Changing a minibinder against an archaeal CoA transferase subunit

Target, CoA transferase subunit A from Archaea: MFYCWYALCSEGCFAVVEGEVHDKVMDAREAVKRFICDGQDLASGNFLHAIPYALMHEIIRQRKRNLTFWLPSAIDEIDLLLAGGCVKRVVTSYSHRAFGLPTELDRALNEGRVEVEDYTNFTLLARFKAGAMGYPFMPVLHGVKLTDIYRMRSFLGKEKFGEVECPFTGRKVLVVPPVNPDVAIVHVQRVDEQGNAQLWGSAACAKWVCFASKRVIVSAEEIVDSSVIKRTPNYTIVPGFKVDAVVEEPWGAHPNAVLGYYGEDEMFRGIFYISNADSNLLRAFMDEWIYGVESRQEYVKKYVERFGFRTLQRLKAKTRMSESVNFGVPSESYWSRGYCSTLDVAWDEFESLLKELGMVVK

Starting binder, 85 residues: GDQEERNMKNVLALVAIKAKKMIDDDDDDDDEDRLRRFHELAKAALMYISKRYPELNEDPEIQEAVENKDGFRILGLLIKFMKKQ

Predicted structure:
């Protein structure tokens, strides 16, 4: 999107002001360079699906600093951003430790490198909705007063919540303030050159994050003709006029799944979880997969060289489908991890797992 | 054990769970690529545990398993080693 100011136009053209947005299509390097600045509030609305890893890797490569990152799930991607030194504050509603292993988020908290502000999924979404709609606050469930989330301090002040009196009933109503991030980043299945972006498999915050934010960067598995977008308008989560940059990034959410395009890379995520458990190993992982490449295309090339071409083919969806998967059910890999990701494995349970695998050590 | 020992056991549990899923998924004509990816996961576990026990890097059986890209052998050797600790 380029606008020609009168003063800029005096050197080669007459006072022409373009009201239309042109040339939104750019690579991730240009999009991040142009729209993301140190000290900004960034938001990502994807949840357990289609996380914008290509854009996040580029933020890390460009060494953006002092960001406040707003995201409904602070899993995996936030650890990379923290290890890259990009983030000083995290606002989130969900986090966990895979397989009971420590994470960069744990280390950053223990070392005082990051401040975390916690919300419930509903209360964080309410802040984005208020920001998107231009409301001065949004009502939330009164029962939140019984939680530690209510008692914890905000970066914006002593309390994350306010109260108002309902003009119709006289009851006191708990409220949250709006938020308007500086930049939203989102990864989607497809987008046209105008920025009309389609996401299915739902990241519940993605739509509201985009509308609440001042700027919107969309990365997509593919850029398509607008006629494709118009055939299924119900998948459009953000209209083109809201979008400032359109980035084509095949595999742009790897190792995370993109419904209808590819599944989760469970082995690669496993390598990450082990690497994330130690700061030196995580640095080595990032040196190889983030700093050691200049683009997502080079990342995919390195992946194929390291693990073989058929590994990617195995992840691909056999057909490209626009039908949604159950929005309330995470990817298969999320379900398979849940048993071990929240618990330390007792030695007896570990031995039982080994016996099931025929790996008795005696 | 301390927290470091629990973390090493959890790393091995992670690899063992992935090994089980690989076995249960069975019969695929891309077995070599599947084994290569698992070998890299097992190597990541070796790198993590060898941080505490650097003698593992000089163990001839482990060196042979790494050179042969035998992720299942790496896992088995690491489990045997950790039981002795």
């Amino acid at each position: 999107m380029f606008y020609c100011w009168y003063a800029l136009c005096s050197e080669g053209c007459f006072a022409v002001v373009e009201g239309e947005v042109h040339d939104k299509v750019m690579d991730a390097r240009e999009a991040v360079k142009r729209f993301i600045c140190d000290g900004q509030d960034l938001a990502s609305g994807n949840f357990l699906h289609a996380i914008p890893y290509a854009l996040m890797h580029e933020i890390i490569r460009q060494r953006k600093r002092n960001l406040t990152f707003w995201l409904p799930s602070a899993i995996d991607e936030i650890d990379l951003l923290l290890a890259g030194g990009c983030v000083k504050r995290v606002v989130t509603s969900y986090s966990h430790r895979a397989f009971g292993l420590p994470t960069e988020l744990d280390r950053a908290l223990n070392e005082g490198r990051v401040e975390v502000e916690d919300y419930t999924n509903f209360t964080l979404l309410a802040r984005f909705k208020a920001g998107a709609m231009g409301y001065p606050f949004m009502p939330v469930l009164h029962g939140v007063k019984l939680t530690d989330i209510y008692r914890m301090r905000s970066f914006l002040g002593k309390e994350k919540f306010g109260e108002v009196e309902c003009p119709f009933t006289g009851r006191k109503v708990l409220v949250v303030p709006p938020v308007n991030p500086d930049v939203a980043i989102v990864h989607v299945q497809r987008v046209d050159e105008q920025g009309n972006a389609q996401l299915w498999g739902s990241a519940a915050c993605a739509k509201w994050v985009c509308f609440a934010s001042k700027r919107v960067i969309v990365s997509a598995e593919e850029i398509v003709d607008s006629s494709v977008i118009k055939r299924t308008p119900n998948y459009t989560i953000v209209p083109g006029f809201k979008v400032d940059a359109v980035v084509e990034e095949p595999w742009g959410a790897h190792p995370n799944a993109v419904l209808g395009y590819y599944g989760e890379d469970e082995m690669f995520r496993g390598i990450f979880y082990i690497s994330n458990a130690d700061s030196n190993l995580l640095r080595a992982f990032m040196d190889e997969w983030i700093y050691g490449v200049e683009s997502r295309q080079e990342y995919v090339k390195k992946y194929v060289e390291r693990f073989g071409f058929r590994t990617l083919q195995r992840l691909k969806a056999k057909t490209r489908m626009s039908e949604s998967v159950n929005f309330g059910v995470p990817s298969e890999s999320y379900w398979s991890r849940g048993y071990c990701s929240t618990l330390d494995v007792a030695w007896d349970e570990f031995e039982s797992l080994l016996k099931e695998l025929g790996m008795v050590v005696k | 054990g301390d927290q470091e020992e629990r973390n090493m056991k959890n790393v091995l549990a992670l690899v063992a769970i992935k090994a089980k899923k690989m076995i249960d998924d069975d019969d695929d004509d891309d077995d070599e690529d599947r084994l290569r990816r698992f070998h890299e996961l097992a190597k990541a576990a070796l790198m993590y545990i060898s941080k505490r026990y650097p003698e593992l890097n000089e163990d001839p059986e482990i060196q042979e398993a790494v050179e042969n890209k035998d992720g299942f052998r790496i896992l088995g050797l690491l489990i045997k080693f950790m039981k002795k600790q």

The binder starts with its first two helices against the target. Helix 1 meets the target's F99 to P102 loop and a helical stretch carrying E266, M267, Y273 and I274. Helix 2 lies along that same stretch, reaching target L281 at one end and F307, R310 and R314 at the other. All structures and effects on binding here are computed predictions, presumably reasonable but not measured.

Each trial changes the baseline, meaning the best design so far. Changed residues always belong to the binder.

Q: In trial 1, suppose K18→H/G76→A is present. K18 in helix 1 forms a salt bridge with target E266 and touches M267, while G76 in helix 5 has no regular partner. Would the binder be poorer?

A: No, it is predicted to be better, and it becomes the baseline. H18 rests against target E266 and M267, and A76 reaches target M359. Binder K9 also gains a hydrogen bond to the backbone of target V345. Alanine may steady the helix while adding a nonpolar contact, but neither change can be credited alone.

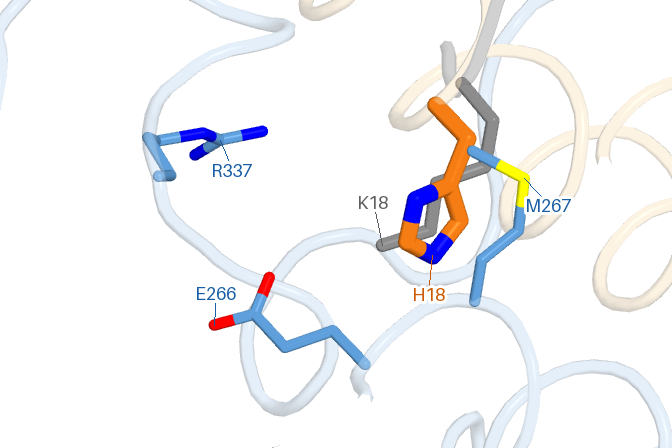
K18→H with target E266, M267 and R337, showing the old side chain in gray, the new in orange and the target's residues in blue. The close-ups each come from a single predicted structure, whose polar contacts are dashed; the discussion ignores those that don't recur across predictions.

Q: In trial 2, is R6→K/A19→V harmful or helpful to the complex? In helix 1, R6 forms a salt bridge with target D344, and A19 grazes target L357.

A: Harmful, by prediction. V19 settles against target L353 and L357, but K6 has no lasting contact, and binder K20 loses its salt bridge to target E356. The lost charge pairs may outweigh the added packing.

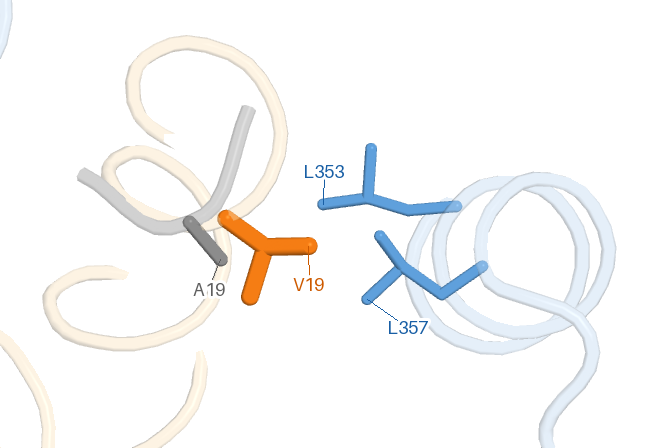
A19→V with target L353 and L357.

Q: In trial 3, how does K80→A affect recognition of the target? K80 in helix 5 lies against target V361 and K362.

A: Predicted recognition is essentially the same, so the baseline stays. A80 still touches target V361, suggesting that the long, charged side chain adds little.

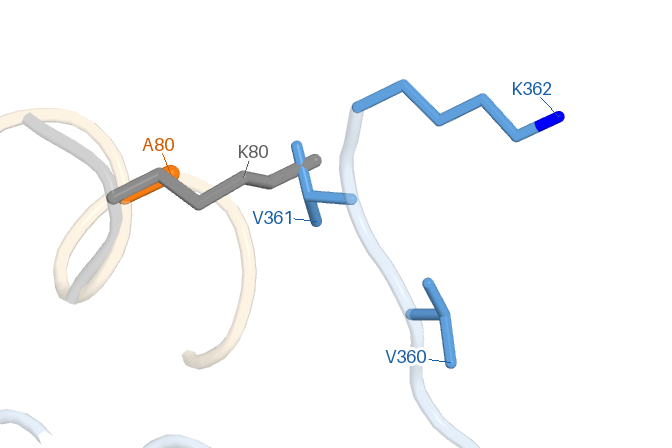
K80→A with target V360, V361 and K362.

Q: In trial 4, suppose M47→L is present in helix 2, where methionine rests on target L281. Would the binder be poorer?

A: No, it is expected to be about as good. L47 only brushes target L281, so close packing here seems dispensable. The baseline keeps M47.

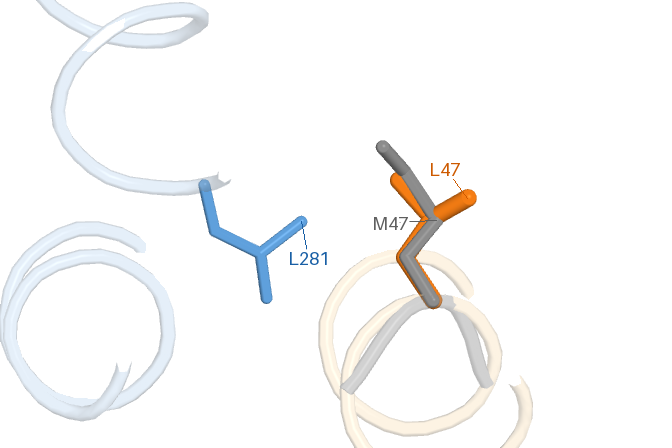
M47→L with target L281.

Q: In trial 5, is L14→Y harmful or helpful? L14 in helix 1 sits among target F99, G270, Y273 and I274.

A: Very harmful, in the prediction. Y14 keeps target F99 and G270 and hydrogen-bonds to the backbone of E266, but loses Y273 and I274. The large ring probably fits this hydrophobic pocket poorly, and the hydrogen bond does not appear to compensate.

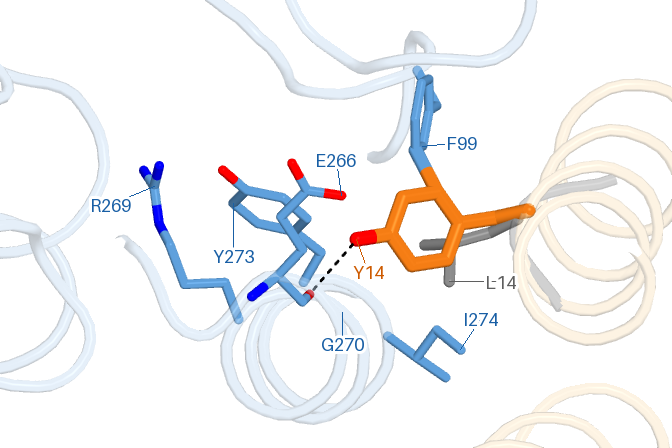
L14→Y with target F99, E266, G270, Y273 and I274.

Q: In trial 6, what does A44→L/K83→I do to recognition? A44 in helix 2 touches target I274. K83 in helix 5 lies on target W347 and forms a salt bridge with E351.

A: Modelled recognition hardly differs, and neither change is kept. L44 extends to target I271 and L281, while I83 gives up both partners and merely skims target V361. A gain and a loss may cancel, or both may be unimportant.

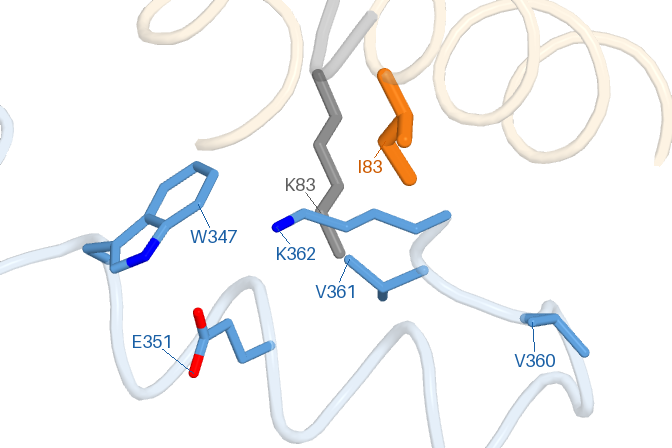
K83→I with target W347, E351 and V361.

Q: In trial 7, suppose L14→E/Y48→A is present. L14 occupies the pocket by target F99, and Y48 in helix 2 covers target I274, A277, D278 and L281. Would the binder be poorer?

A: Yes, it is predicted to be far poorer. The binder cannot be placed reliably, so there are no new contacts to interpret. Burying a charge and removing a broad aromatic contact could each be costly.

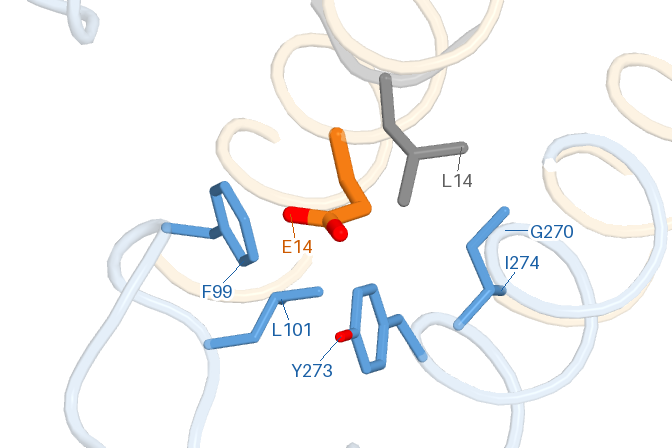
L14→E with target F99, L101, G270, Y273 and I274.

Q: In trial 8, is A13→P/A76→G harmful or helpful? A13 in helix 1 lightly touches target F99, W335, T342, V345 and F350, and A76 meets target M359.

A: It is computed to be very harmful. P13 presses on target V345 and F350, binder K9 loses its hydrogen bond to target V345, and G76 scarcely reaches target M359. Proline lacks the backbone NH that a helix uses and may distort helix 1, though the return to glycine could contribute.

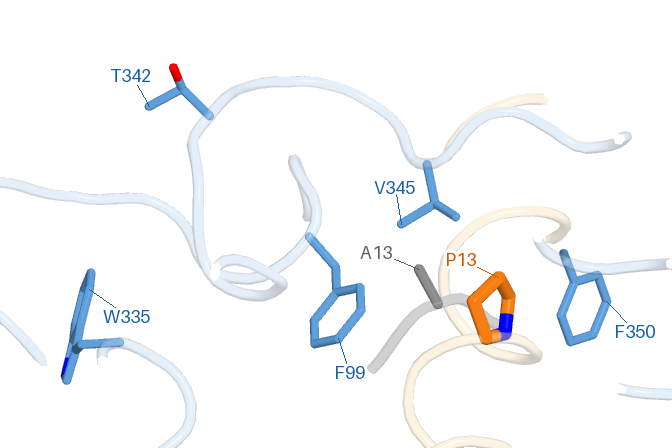
A13→P with target F99, W335, T342, V345 and F350.

Q: In trial 9, can you explain the effect of D33→T/R34→Q on recognition? In helix 2, D33 touches target F307, G308 and R310, hydrogen-bonding to the R310 backbone. R34 lies against the like-charged target R314.

A: Predicted recognition is much the same, and the baseline stands. T33 retains only target G308, Q34 still meets target R314, and binder D29 gains a salt bridge to target R310. That bridge and the eased repulsion may offset the lost hydrogen bond.

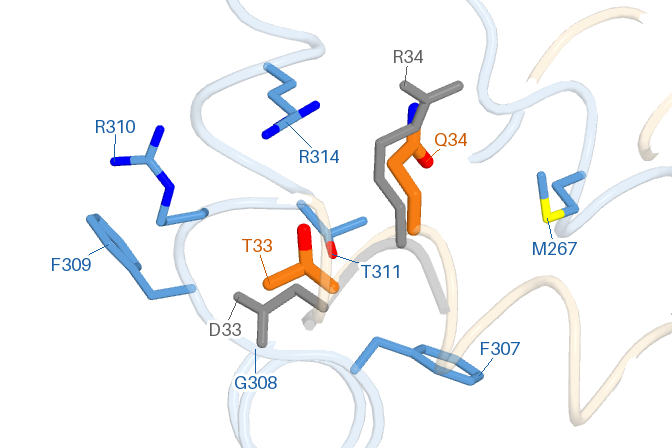
D33→T/R34→Q with target F307, G308, R310 and R314.

Q: In trial 10, suppose N7→V/R37→W is present. N7 in helix 1 touches target P102. R37 in helix 2 forms a salt bridge with target D265, hydrogen-bonds to Y303 and lies against M267, F307 and T311. Would the binder be poorer?

A: Yes, the prediction is a poorer binder. V7 still meets target P102. W37 touches target D265, M267, F307 and T311 without either polar bond, and binder A76 loses target M359. The rigid indole may fit awkwardly, but its effect cannot be separated from the valine's.

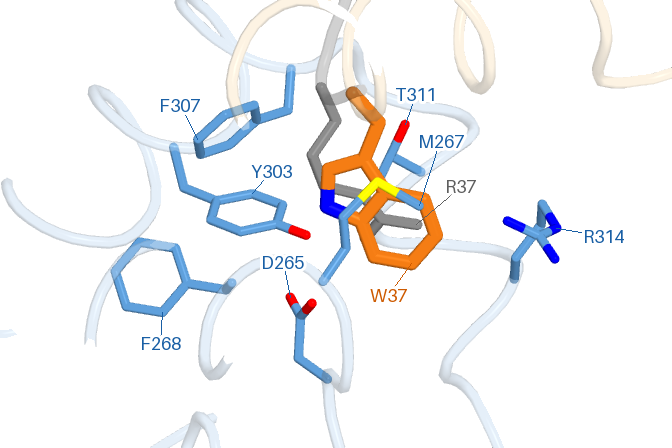
R37→W with target D265, M267, Y303, F307 and T311.

Q: In trial 11, is L14→I/Y48→H harmful or helpful? L14 contacts target F99, G270, Y273 and I274, while Y48 spans target I274, A277, D278 and L281.

A: Harmful, as modelled. I14 loses target Y273 and H48 loses target D278, although their other contacts remain. Less complete packing at either position could be responsible.

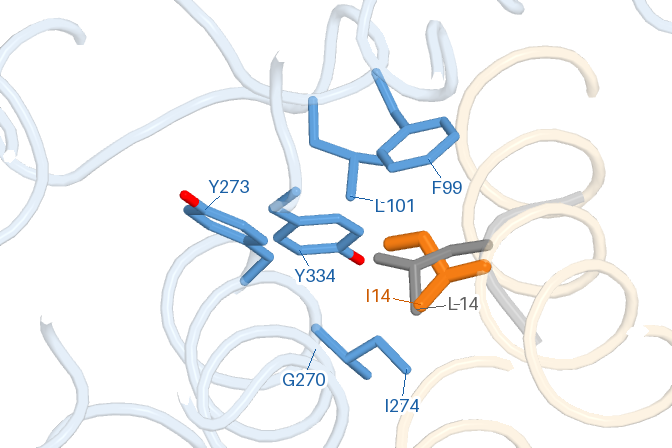
L14→I with target F99, G270, Y273 and I274.

Q: In trial 12, how does recognition respond to F38→M/E40→Q? In helix 2, F38 touches target M267, while E40 forms a salt bridge with target R306 and leans on F307.

A: It looks essentially unchanged in the prediction, so neither change carries forward. M38 has no consistent contact, while Q40 hydrogen-bonds to target R306 and stays on F307. Neither the ring nor the charge seems essential.

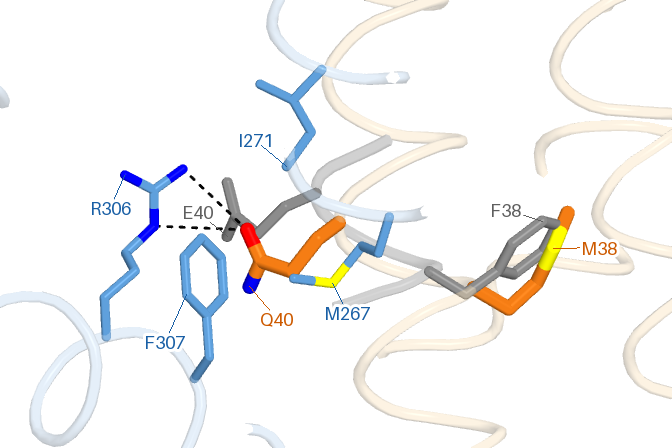
F38→M/E40→Q with target M267, I271, R306 and F307.

Q: In trial 13, suppose D33→E is present, where aspartate touches target F307, G308 and R310 and bonds to the R310 backbone. Would the binder be poorer?

A: No, it is predicted to be about as good, and D33 stays. E33 loses target F307 but keeps the R310 bond, and its own backbone hydrogen-bonds to target T311. This position appears to accept several polar side chains.

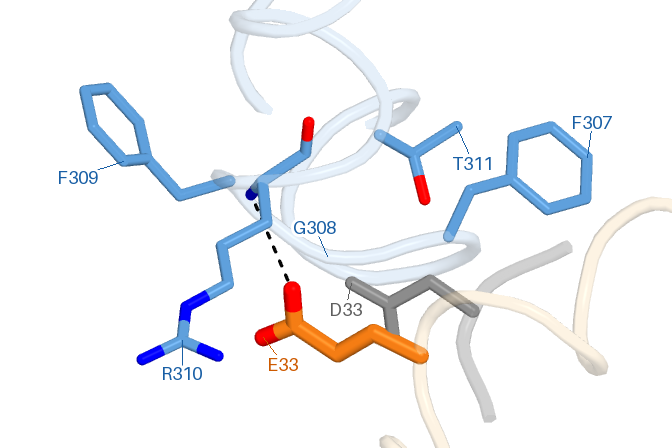
D33→E with target F307, G308, R310 and T311.

Q: In trial 14, is L14→F/R36→D harmful or helpful? L14 nestles among target F99, G270, Y273 and I274, and R36 in helix 2 rests on target F307.

A: The predicted harm is large. F14 keeps target F99 and G270 but trades Y273 and I274 for Y334, while D36 only grazes target R306. The resemblance to L14→Y suggests that the ring is at fault, though D36 may add to the loss.

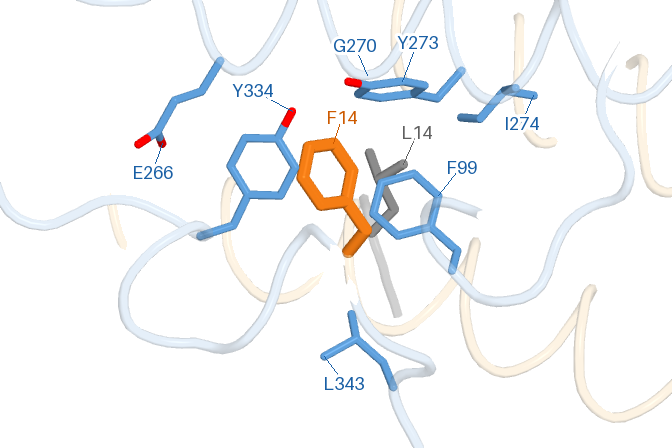
L14→F with target F99, G270, Y273, I274 and Y334.

Q: In trial 15, what effect does R37→M have on recognition? R37 makes polar bonds to target D265 and Y303 and lies along M267, F307 and T311.

A: Predicted recognition improves, and this design becomes the baseline. M37 gives up the polar bonds and fits among target M267, F268, Y303, F307 and T311. This largely nonpolar pocket probably suits a flexible, uncharged chain better than charged arginine or bulky tryptophan.

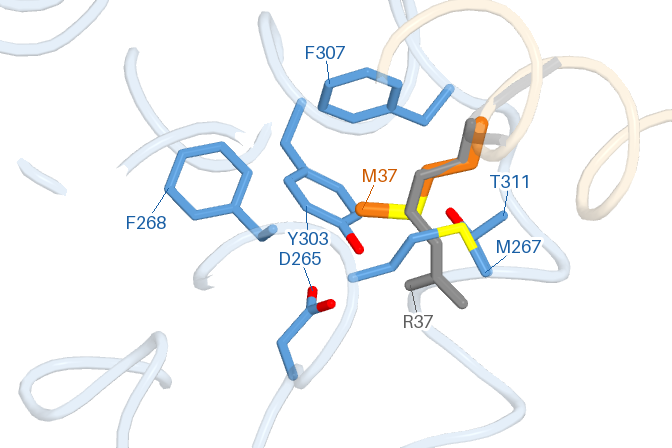
R37→M with target D265, M267, F268, Y303, F307 and T311.

Q: In trial 16, suppose N7→Y/L14→I is present. N7 touches target P102, and L14 contacts target F99, G270, Y273 and I274. Would the binder be poorer?

A: No, it is computed to be about as good, and the baseline holds. Y7 keeps target P102, adds L101 and hydrogen-bonds to R97, while I14 again loses target Y273. Either the tyrosine offsets a cost of isoleucine, or isoleucine costs little and Y48→H explains most of trial 11.

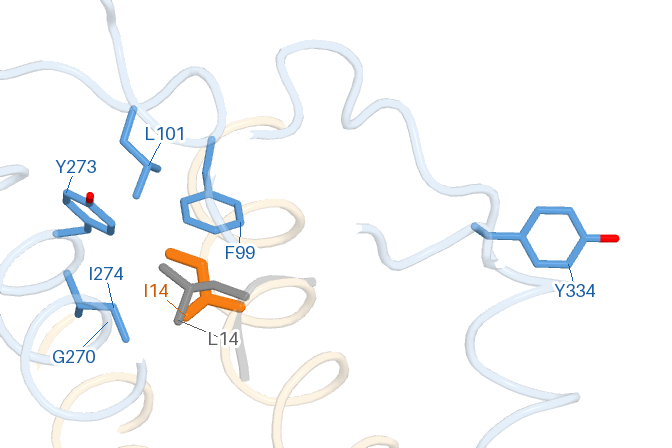
L14→I with target F99, L101, G270, Y273 and I274.

The best design is that of trial 15, carrying K18→H/R37→M/G76→A. It is predicted to be far better than the start, and its interface is modelled with confidence.

Final binder: GDQEERNMKNVLALVAIHAKKMIDDDDDDDDEDRLRMFHELAKAALMYISKRYPELNEDPEIQEAVENKDGFRILALLIKFMKKQ

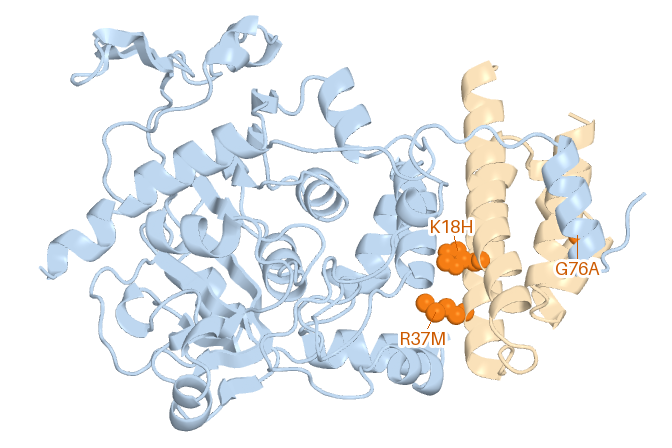
The whole final complex, with the target pale blue, the binder pale orange and the side chains that differ from the start as orange spheres.

The predictions favor nonpolar side chains shaped to this target's pockets. Binder position 14 does best with leucine, between target F99, G270, Y273 and I274. Position 37 favors methionine, among target M267, F268, Y303 and F307, even at the price of a salt bridge. Histidine at 18 and alanine at 76 are favored as a pair. Binder Y48 seems worth keeping across target I274 to L281, though it is never changed alone. Binder F72, I79 and M82 cover another hydrophobic patch, from target W347 to M359, but their importance is untested.

There appears to be more freedom at binder positions 33, 47 and 80 and, judging from paired changes, at 34, 38, 40, 44 and 83. The predictions argue against an aromatic ring at 14. With less certainty about the individual cause, they also disfavor a charge at 14, proline at 13, tryptophan at 37 and a smaller side chain at 48.